# Pairing a minibinder with a strand of YgiN

How does a small protein hold on to a surface that mixes open backbone, greasy side chains and charges? That is the problem posed by this site on the quinol monooxygenase YgiN from Victivallis. A strand offers backbone hydrogen bonds, neighbouring helices supply hydrophobic surface, and charged groups that normally face water lie close by.

Target sequence: MFNIIGVLSINPNSGDKLAQLLSPLIAASRKDPGCIGYDCKRDELNADTYLFIETWKDDASLDAHMQTAHFKTFVEQVDAILEAPLELHKIMLD

Starting minibinder, 64 residues: SVPMHTLKSPGQIIIFIGKPPSPKSIAEMRADERRRKAIAKRQGKDTTEYERFLRKLDEIEREQ

The predicted pose of the binder on its target:
């Protein structure tokens, strides 16, 4: 079991577009096998930065999630509004 | 297909999707991984995966 912090930085004035992309991604990702938690929150300290907060059972579950249609669709659609690469960081709990 | 880079070393996974990381971000990751490698070396641990991570950063930088 481990956490992922995703850092999503978008171009200015793209928040409404992002919200439209996030809703189906979050709903589908929460149903992926091995997903224990999946949320996305705006960073109050950095405008246009959003944080994915994810908890996964194991590496195989995360790998399978990244191969789903809903993940791939999100990545393809969000690319047009990315300011920087989408970054996924593994955070060890112990 | 969207480009993806995976950087893995003991206790760490970093994945970049869509765009390459900036030169500043690469420099920060390189400095951090060199410090993590030095700590592992002082502890008598294998450094091979730290070295692989650093080579992957070099590859990403060259592709830009």
């Amino acid at each position: 079991m481990f956490n992922i912090i995703g850092v999503l930085s978008i171009n200015p004035n793209s928040g409404d577009k992002l919200a439209q992309l996030l809703s189906p991604l979050i709903a589908a990702s929460r149903k992926d096998p091995g997903c224990i938690g999946y949320d996305c929150k705006r960073d109050e300290l950095n405008a246009d930065t959003y944080l994915f907060i994810e908890t996964w059972k194991d590496d195989a579950s995360l790998d399978a999630h990244m191969q789903t249609a809903h993940f791939k669709t999100f990545v393809e659609q969000v690319d047009a509004i990315l300011e920087a690469p989408l970054e996924l960081h593994k955070i060890m709990l112990d | 297909s969207v480009p993806m880079h995976t950087l893995k070393s003991p206790g760490q996974i970093i994945i970049f999707i869509g765009k390459p990381p900036s030169p500043k971000s690469i420099a920060e990751m390189r400095a951090d991984e060199r410090r993590r490698k030095a700590i592992a070396k002082r502890q008598g641990k294998d450094t091979t995966e730290y070295e692989r991570f650093l080579r992957k950063l070099d590859e990403i930088e060259r592709e830009q």

Every structure here is predicted, and every binding outcome is inferred from those predictions rather than measured.

At the start, the binder's second strand pairs with the target: Ile13, Ile15 and Ile17 form backbone hydrogen bonds with target Lys90, Leu88 and Leu86, respectively. Each trial alters the baseline, the best design so far, and is compared with it. Residues belong to the binder unless assigned to the target.

## Trial 1: S25R

What happens when a serine in the first helix becomes arginine? Computed binding goes up sharply. Ser25 has no lasting contact, whereas Arg25 forms a salt bridge with target Glu87. Its reach and positive charge probably explain the gain, although contacts also shift elsewhere: Ile14 meets target Glu87, while Val2 and Ile15 lose some packing. This variant becomes the baseline.

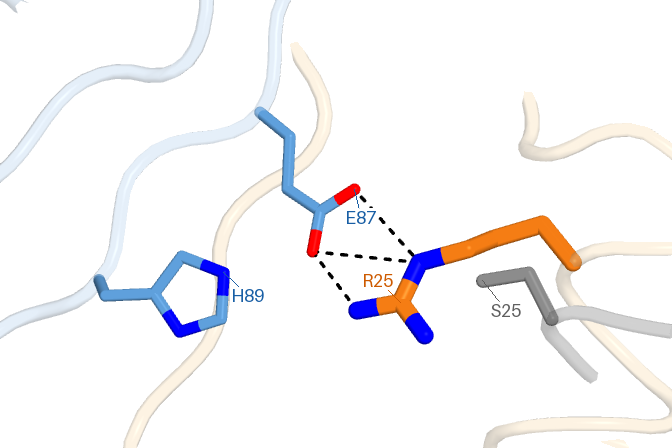
S25R is shown near target Glu87 and His89, with the old side chain gray, the new one orange and target residues blue. Only one of the repeated predictions is pictured each time, with dashes for its possible hydrogen bonds; a bond that most other predictions lack is treated as absent in the text.

## Trial 2: I13V + R25S

How does the design fare with valine at 13 and serine at 25? It ranks far lower. Val13 keeps the backbone bond and packing with target Lys90, but Ser25 only grazes target Glu87. The lost salt bridge is the likely cause, given trial 1, though valine's share is not isolated.

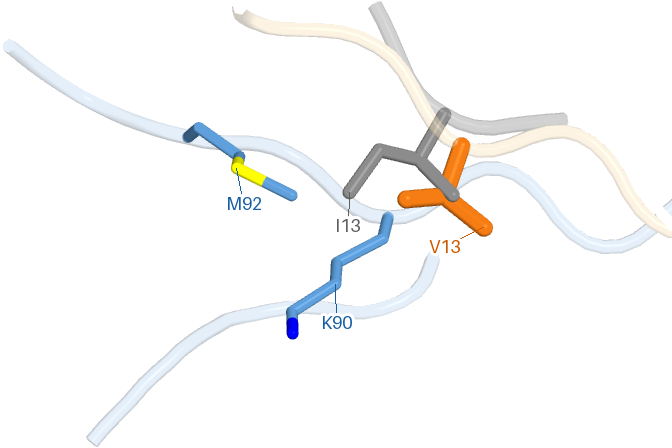
I13V is shown with target Lys90 and Met92.

## Trial 3: V2L + M4Y

What do larger side chains near the N terminus do? The variant comes out far behind in the prediction. In the loop, Leu2 rests against target Lys72 and Val75, which Val2 only brushes. On the first strand, however, Tyr4 loses the contact Met4 makes with target Met66. Flexible methionine may fit there better than a rigid ring, but either substitution could be responsible.

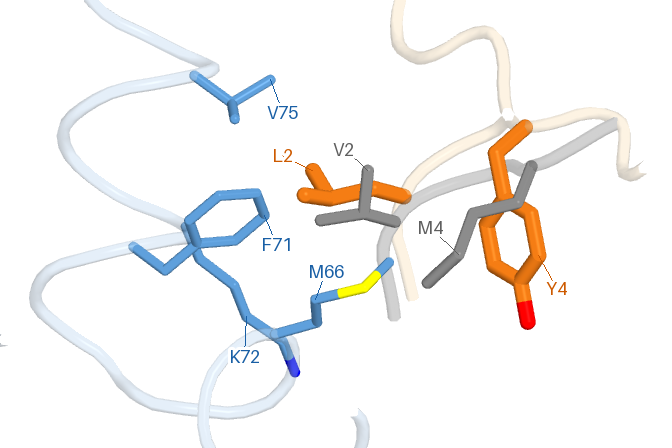
V2L + M4Y is shown with target Met66, Phe71, Lys72 and Val75.

## Trial 4: M4Q + I14K + K19E + P20A

What if two strand residues turn polar while a loop reverses a charge and loses a proline? The result is expected to be a much weaker binder, and it cannot be placed reliably on the target. In the baseline, Met4 touches target Met66, Ile14 lies against target Glu87 and His89, and Lys19 pairs with target Asp79. Lost hydrophobic packing and repulsion between acids are both plausible causes.

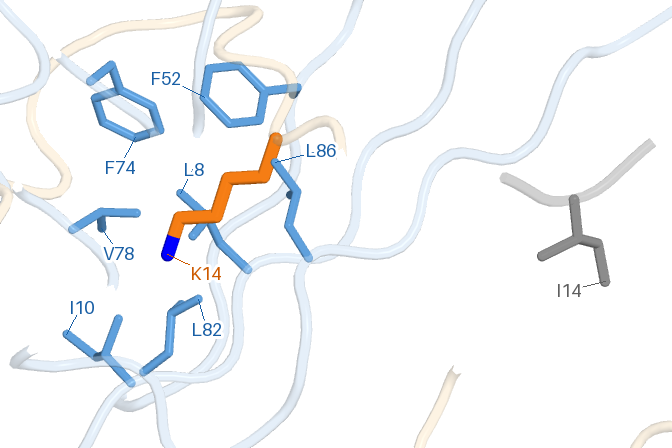
I14K is shown with the variant laid onto the baseline's pose, with target residues including Phe52, Phe74 and Leu86.

## Trial 5: I13T + I17V + P20K + K45R

Where does a design with two smaller strand residues and two altered loop residues rank? It ranks higher. Thr13 preserves the contacts with target Lys90, and Val17 preserves those with target Phe71, Val75, Leu86 and Leu88. Both are beta-branched like isoleucine, a shape that suits strands. Lys20, like the proline before it, hardly reaches target Pro85, and position 45 makes no stable contact either way. Ile15 regains packing against target Leu88, but the contacts do not single out a cause. All four substitutions carry forward.

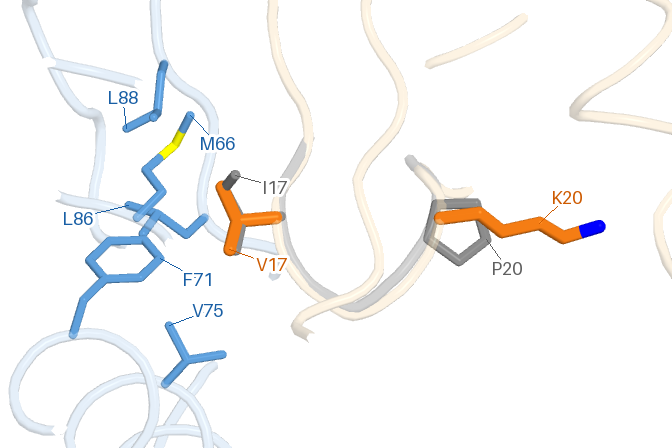
I17V + P20K is shown with target Met66, Phe71, Val75, Leu86 and Leu88.

## Trial 6: T13V + I14Y

How do valine and tyrosine serve side by side on the pairing strand? Computed binding goes down steeply. Val13 contacts target Lys90 as threonine does, but lacks its hydroxyl. Tyr14 stays against target His89 and loses isoleucine's contact with target Glu87. The ring may fit poorly, or the hydroxyl at 13 may matter; this trial cannot separate them.

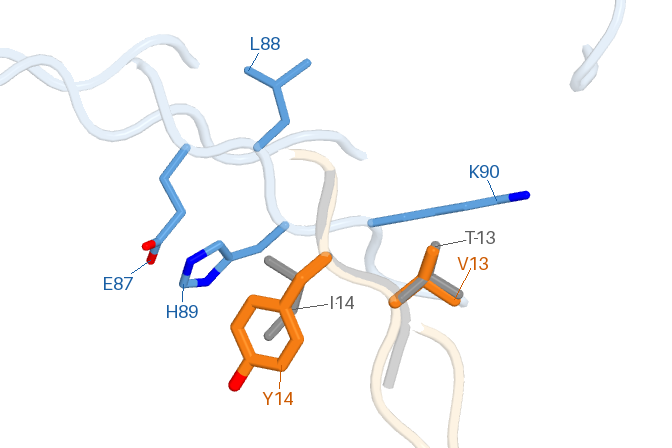
T13V + I14Y is shown along target Glu87, Leu88, His89 and Lys90.

## Trial 7: T13W + F16H

What follows from putting tryptophan and histidine on that strand? The design ranks far lower, with no dependable binding pose. Baseline Thr13 sits against target Lys90, and Phe16 against target Glu87. Tryptophan's bulk could disturb the pairing, and histidine offers a more polar surface, but both explanations are conjecture.

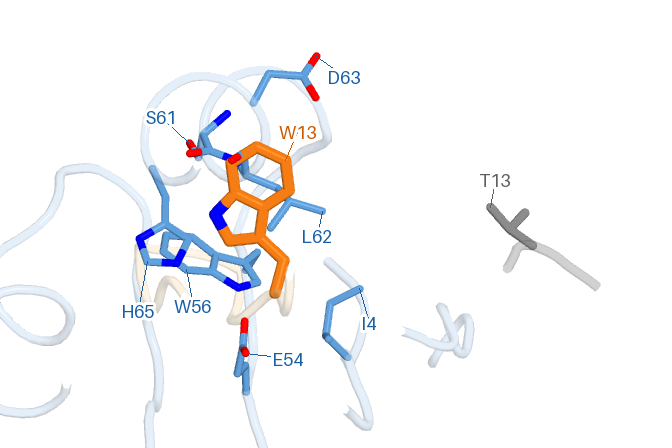
T13W is shown with the variant laid onto the baseline's pose, with target residues including Glu54, Trp56 and His65.

## Trial 8: F16L + V17I

What about leucine at 16 with isoleucine back at 17? The pair comes out ahead in the prediction. Both positions keep their partners, while Ile15 picks up target Met66 and Pro21 picks up target Pro85. Other contacts disappear, including the salt bridge from Lys19 to target Asp79. The strand may settle more comfortably, though neither substitution can be credited alone. Both enter the baseline.

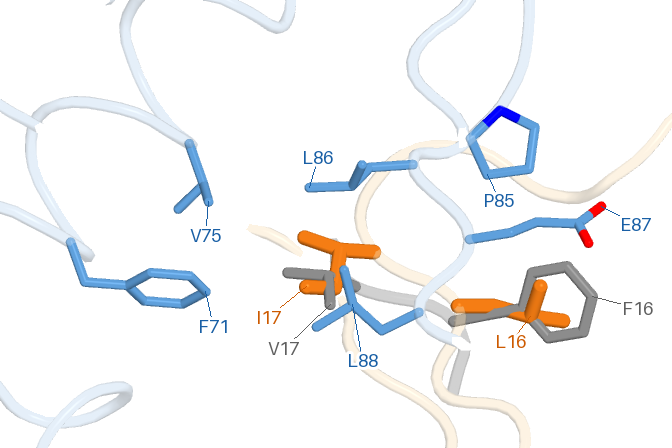
F16L + V17I is shown with target Phe71, Val75 and Pro85 through Leu88.

## Trial 9: V2L + K19L + P21V + R25G

How do three aliphatic loop substitutions combine with a glycine in the helix? A much weaker binder is expected, and its placement is uncertain. Glycine cannot replace Arg25's salt bridge to target Glu87, and it tends to destabilize helices. The packing of Val2 against target Val75 and Glu76, and of Pro21 against target Pro85, may also suffer.

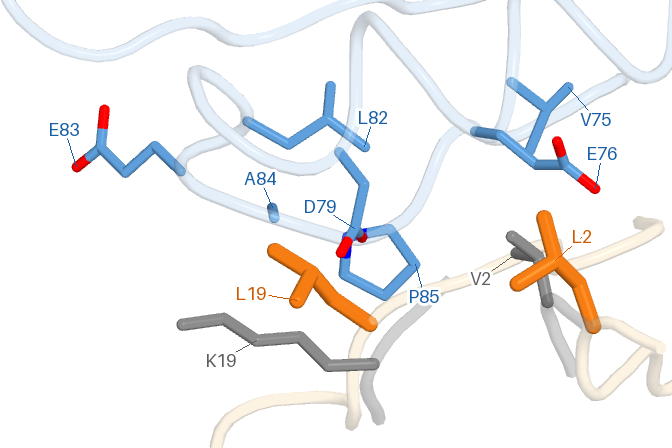
V2L + K19L is shown with target residues including Val75, Glu76, Asp79 and Pro85.

## Trial 10: I15V + L16Y

What if one central strand residue shrinks and its neighbour grows? Computed binding drops a long way. Val15 retains the backbone bond and packing with target Leu88 but no longer reaches target Met66. Tyr16 adds contact with target Pro85 and a hydrogen bond to target Glu87. Despite those additions the pair loses, and either substitution might be the reason.

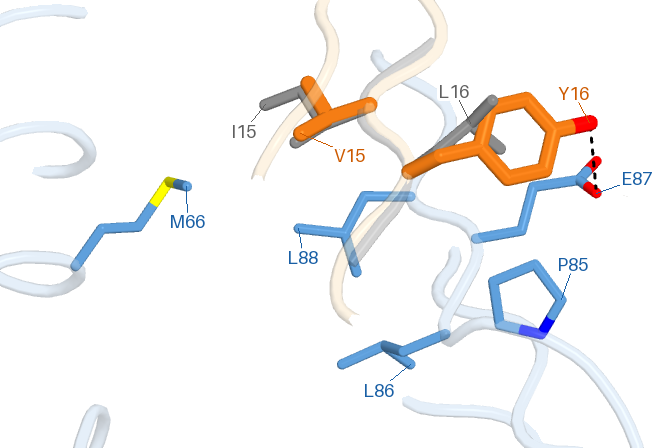
I15V + L16Y is shown with target Met66 and Pro85 through Leu88.

## Trial 11: T13S + R25Q

How do serine at 13 and glutamine at 25 compare with the baseline? They rank far lower. Ser13 keeps the backbone bond to target Lys90 but, lacking threonine's methyl group, loses the packing. Neutral Gln25 gives up the salt bridge and merely skims target Ala84 and Pro85. New contacts from Lys19 to target Asp79 and Glu83 apparently cannot compensate.

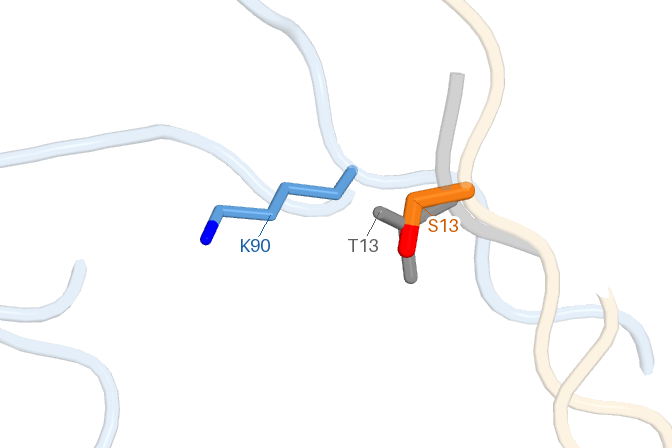
T13S is shown beside target Lys90.

## Trial 12: P21I

What does exchanging a loop proline for isoleucine do? Computed binding is essentially unchanged. Ile21 lies against target Pro85 just as Pro21 does, and Lys19 gains a backbone hydrogen bond to target Asp79. Either nonpolar side chain seems adequate here. The baseline keeps proline.

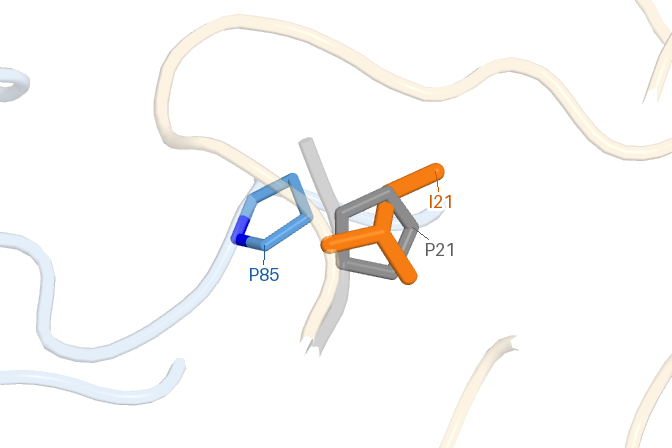
P21I is shown beside target Pro85.

## Trial 13: L16Y

How does tyrosine at 16 fare on its own? It comes out far behind in the prediction. Tyr16 again adds packing with target Pro85 and a hydrogen bond to target Glu87, while Ile15 loses target Met66. The larger side chain may shift the strand, and a hydrogen bond that competes with water may repay little. The drop in trial 10 therefore need not depend on I15V.

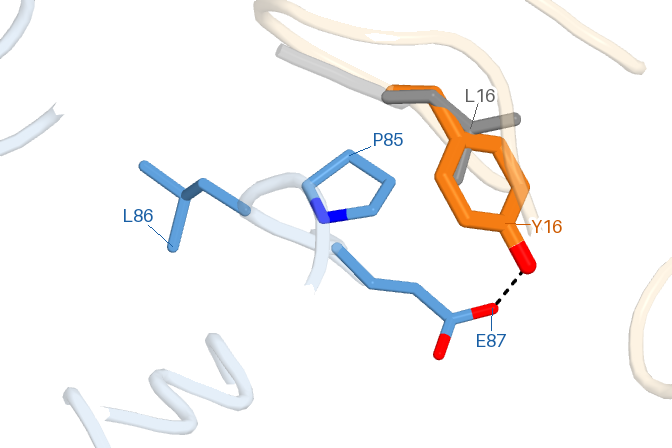
L16Y is shown with target Pro85, Leu86 and Glu87.

## Trial 14: S9F + T13V + I14W + D32A

What comes of two new aromatics and a valine in the strands, plus alanine in the first helix? The variant ranks far lower and has no trustworthy pose. Ser9 and Asp32 have no regular target partners, whereas Thr13 and Ile14 meet target Lys90 and His89. As in trial 6, valine at 13 accompanies a ring at 14, which suggests trouble there, though effects on the binder's fold are also possible.

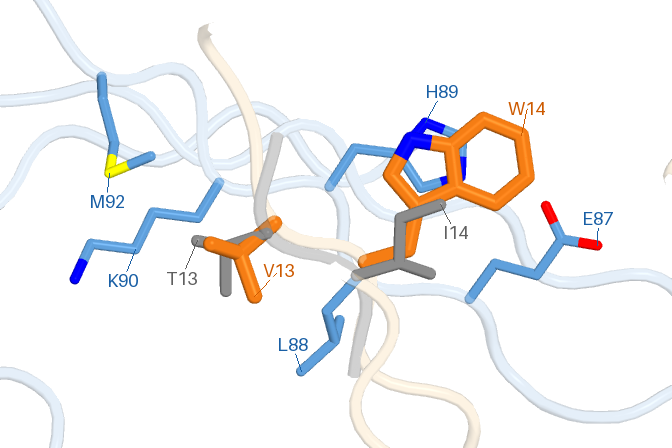
T13V + I14W is shown with target Glu87 through Lys90 and Met92.

## Trial 15: V2L + T6V + I14F + T48S

What if positions 2 and 14 grow while two threonines are replaced? This design is expected to be a weaker binder. Leu2 keeps target Val75 but trades target Glu76 for Asp79, and Phe14 still meets target His89. Positions 6 and 48 remain without stable target contacts. Ile17 loses its packing against target Leu88, perhaps because the larger residues change how the strand sits.

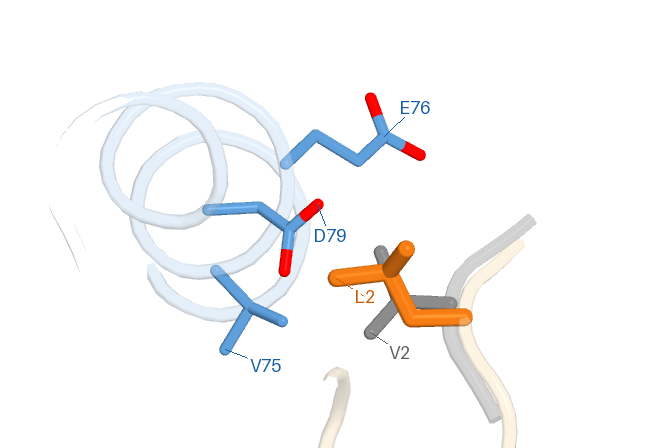
V2L is shown with target Val75, Glu76 and Asp79.

## Trial 16: R25N

What is the effect of asparagine alone at helix position 25? Computed binding goes down sharply. Asn25 forms a hydrogen bond to target Glu87 in place of arginine's salt bridge. Since a neutral partner still reaches the acid, this isolated substitution suggests that the positive charge matters.

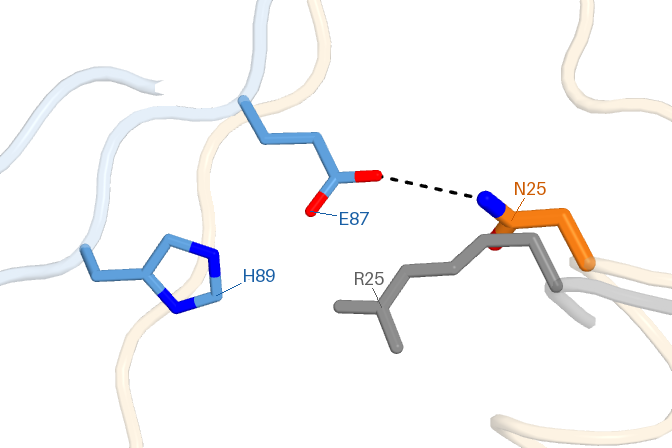
R25N is shown with target Glu87 and His89.

## Trial 17: I14M + I15E + K20E + R25F

How does the binder respond to two glutamates, a methionine and a phenylalanine? It ranks far lower, and no convincing pose emerges. Glu15 would put a charge where isoleucine meets hydrophobic target Met66 and Leu88, and Phe25 cannot form the salt bridge. Both are likely costs, though the substitutions at 14 and 20 may contribute.

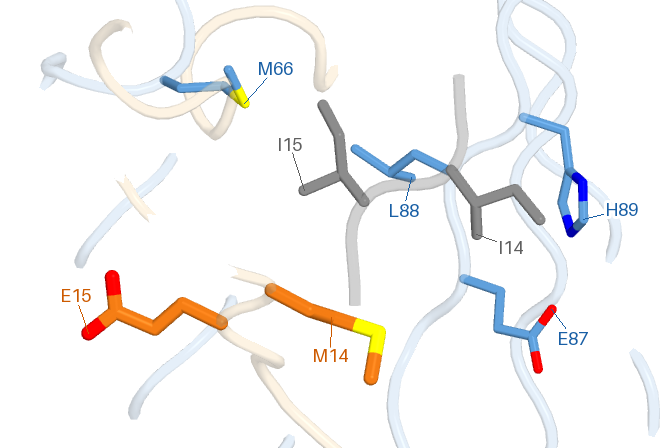
I14M + I15E is shown with the variant laid onto the baseline's pose, with target Met66, Glu87, Leu88 and His89.

## The best design

The design from trial 8 is the best overall and ranks far higher than the start, with a confidently predicted interface. It carries T13T's neighbouring strand residues Ile14, Ile15 and Ile17 as in the start, and differs by I13T + F16L + P20K + S25R + K45R.

Final sequence: SVPMHTLKSPGQTIILIGKKPSPKRIAEMRADERRRKAIAKRQGRDTTEYERFLRKLDEIEREQ

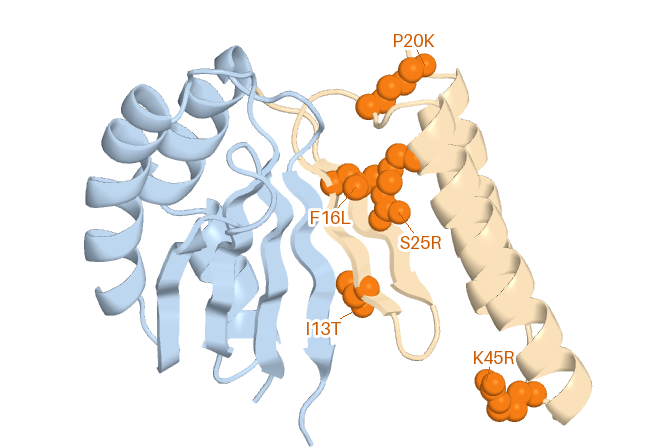
The whole complex is shown with the target pale blue, the binder pale orange and side chains that differ from the start as orange spheres.

## What this target wants

The predictions favor a strand whose positions 13, 15 and 17 pair through the backbone with target Lys90, Leu88 and Leu86. Aliphatic side chains suit the hydrophobic patch: Ile15 covers target Met66 and Leu88, and isoleucine or valine at 17 meets target Phe71 and Val75. The best design also sets Thr13, Ile14 and Leu16 against target Lys90, His89 and Glu87, though these preferences rest mostly on combined substitutions. Val2, Met4 and a nonpolar residue at 21 add packing at the edges.

The clearest predicted preference is for arginine at 25, a long, positive side chain that pairs with target Glu87. The predictions disfavor neutral replacements there and tyrosine at 16, even when they offer a hydrogen bond. Less certainly, they argue against aromatic rings at 13 or 14, leucine at 2, and charges at 14 or 15.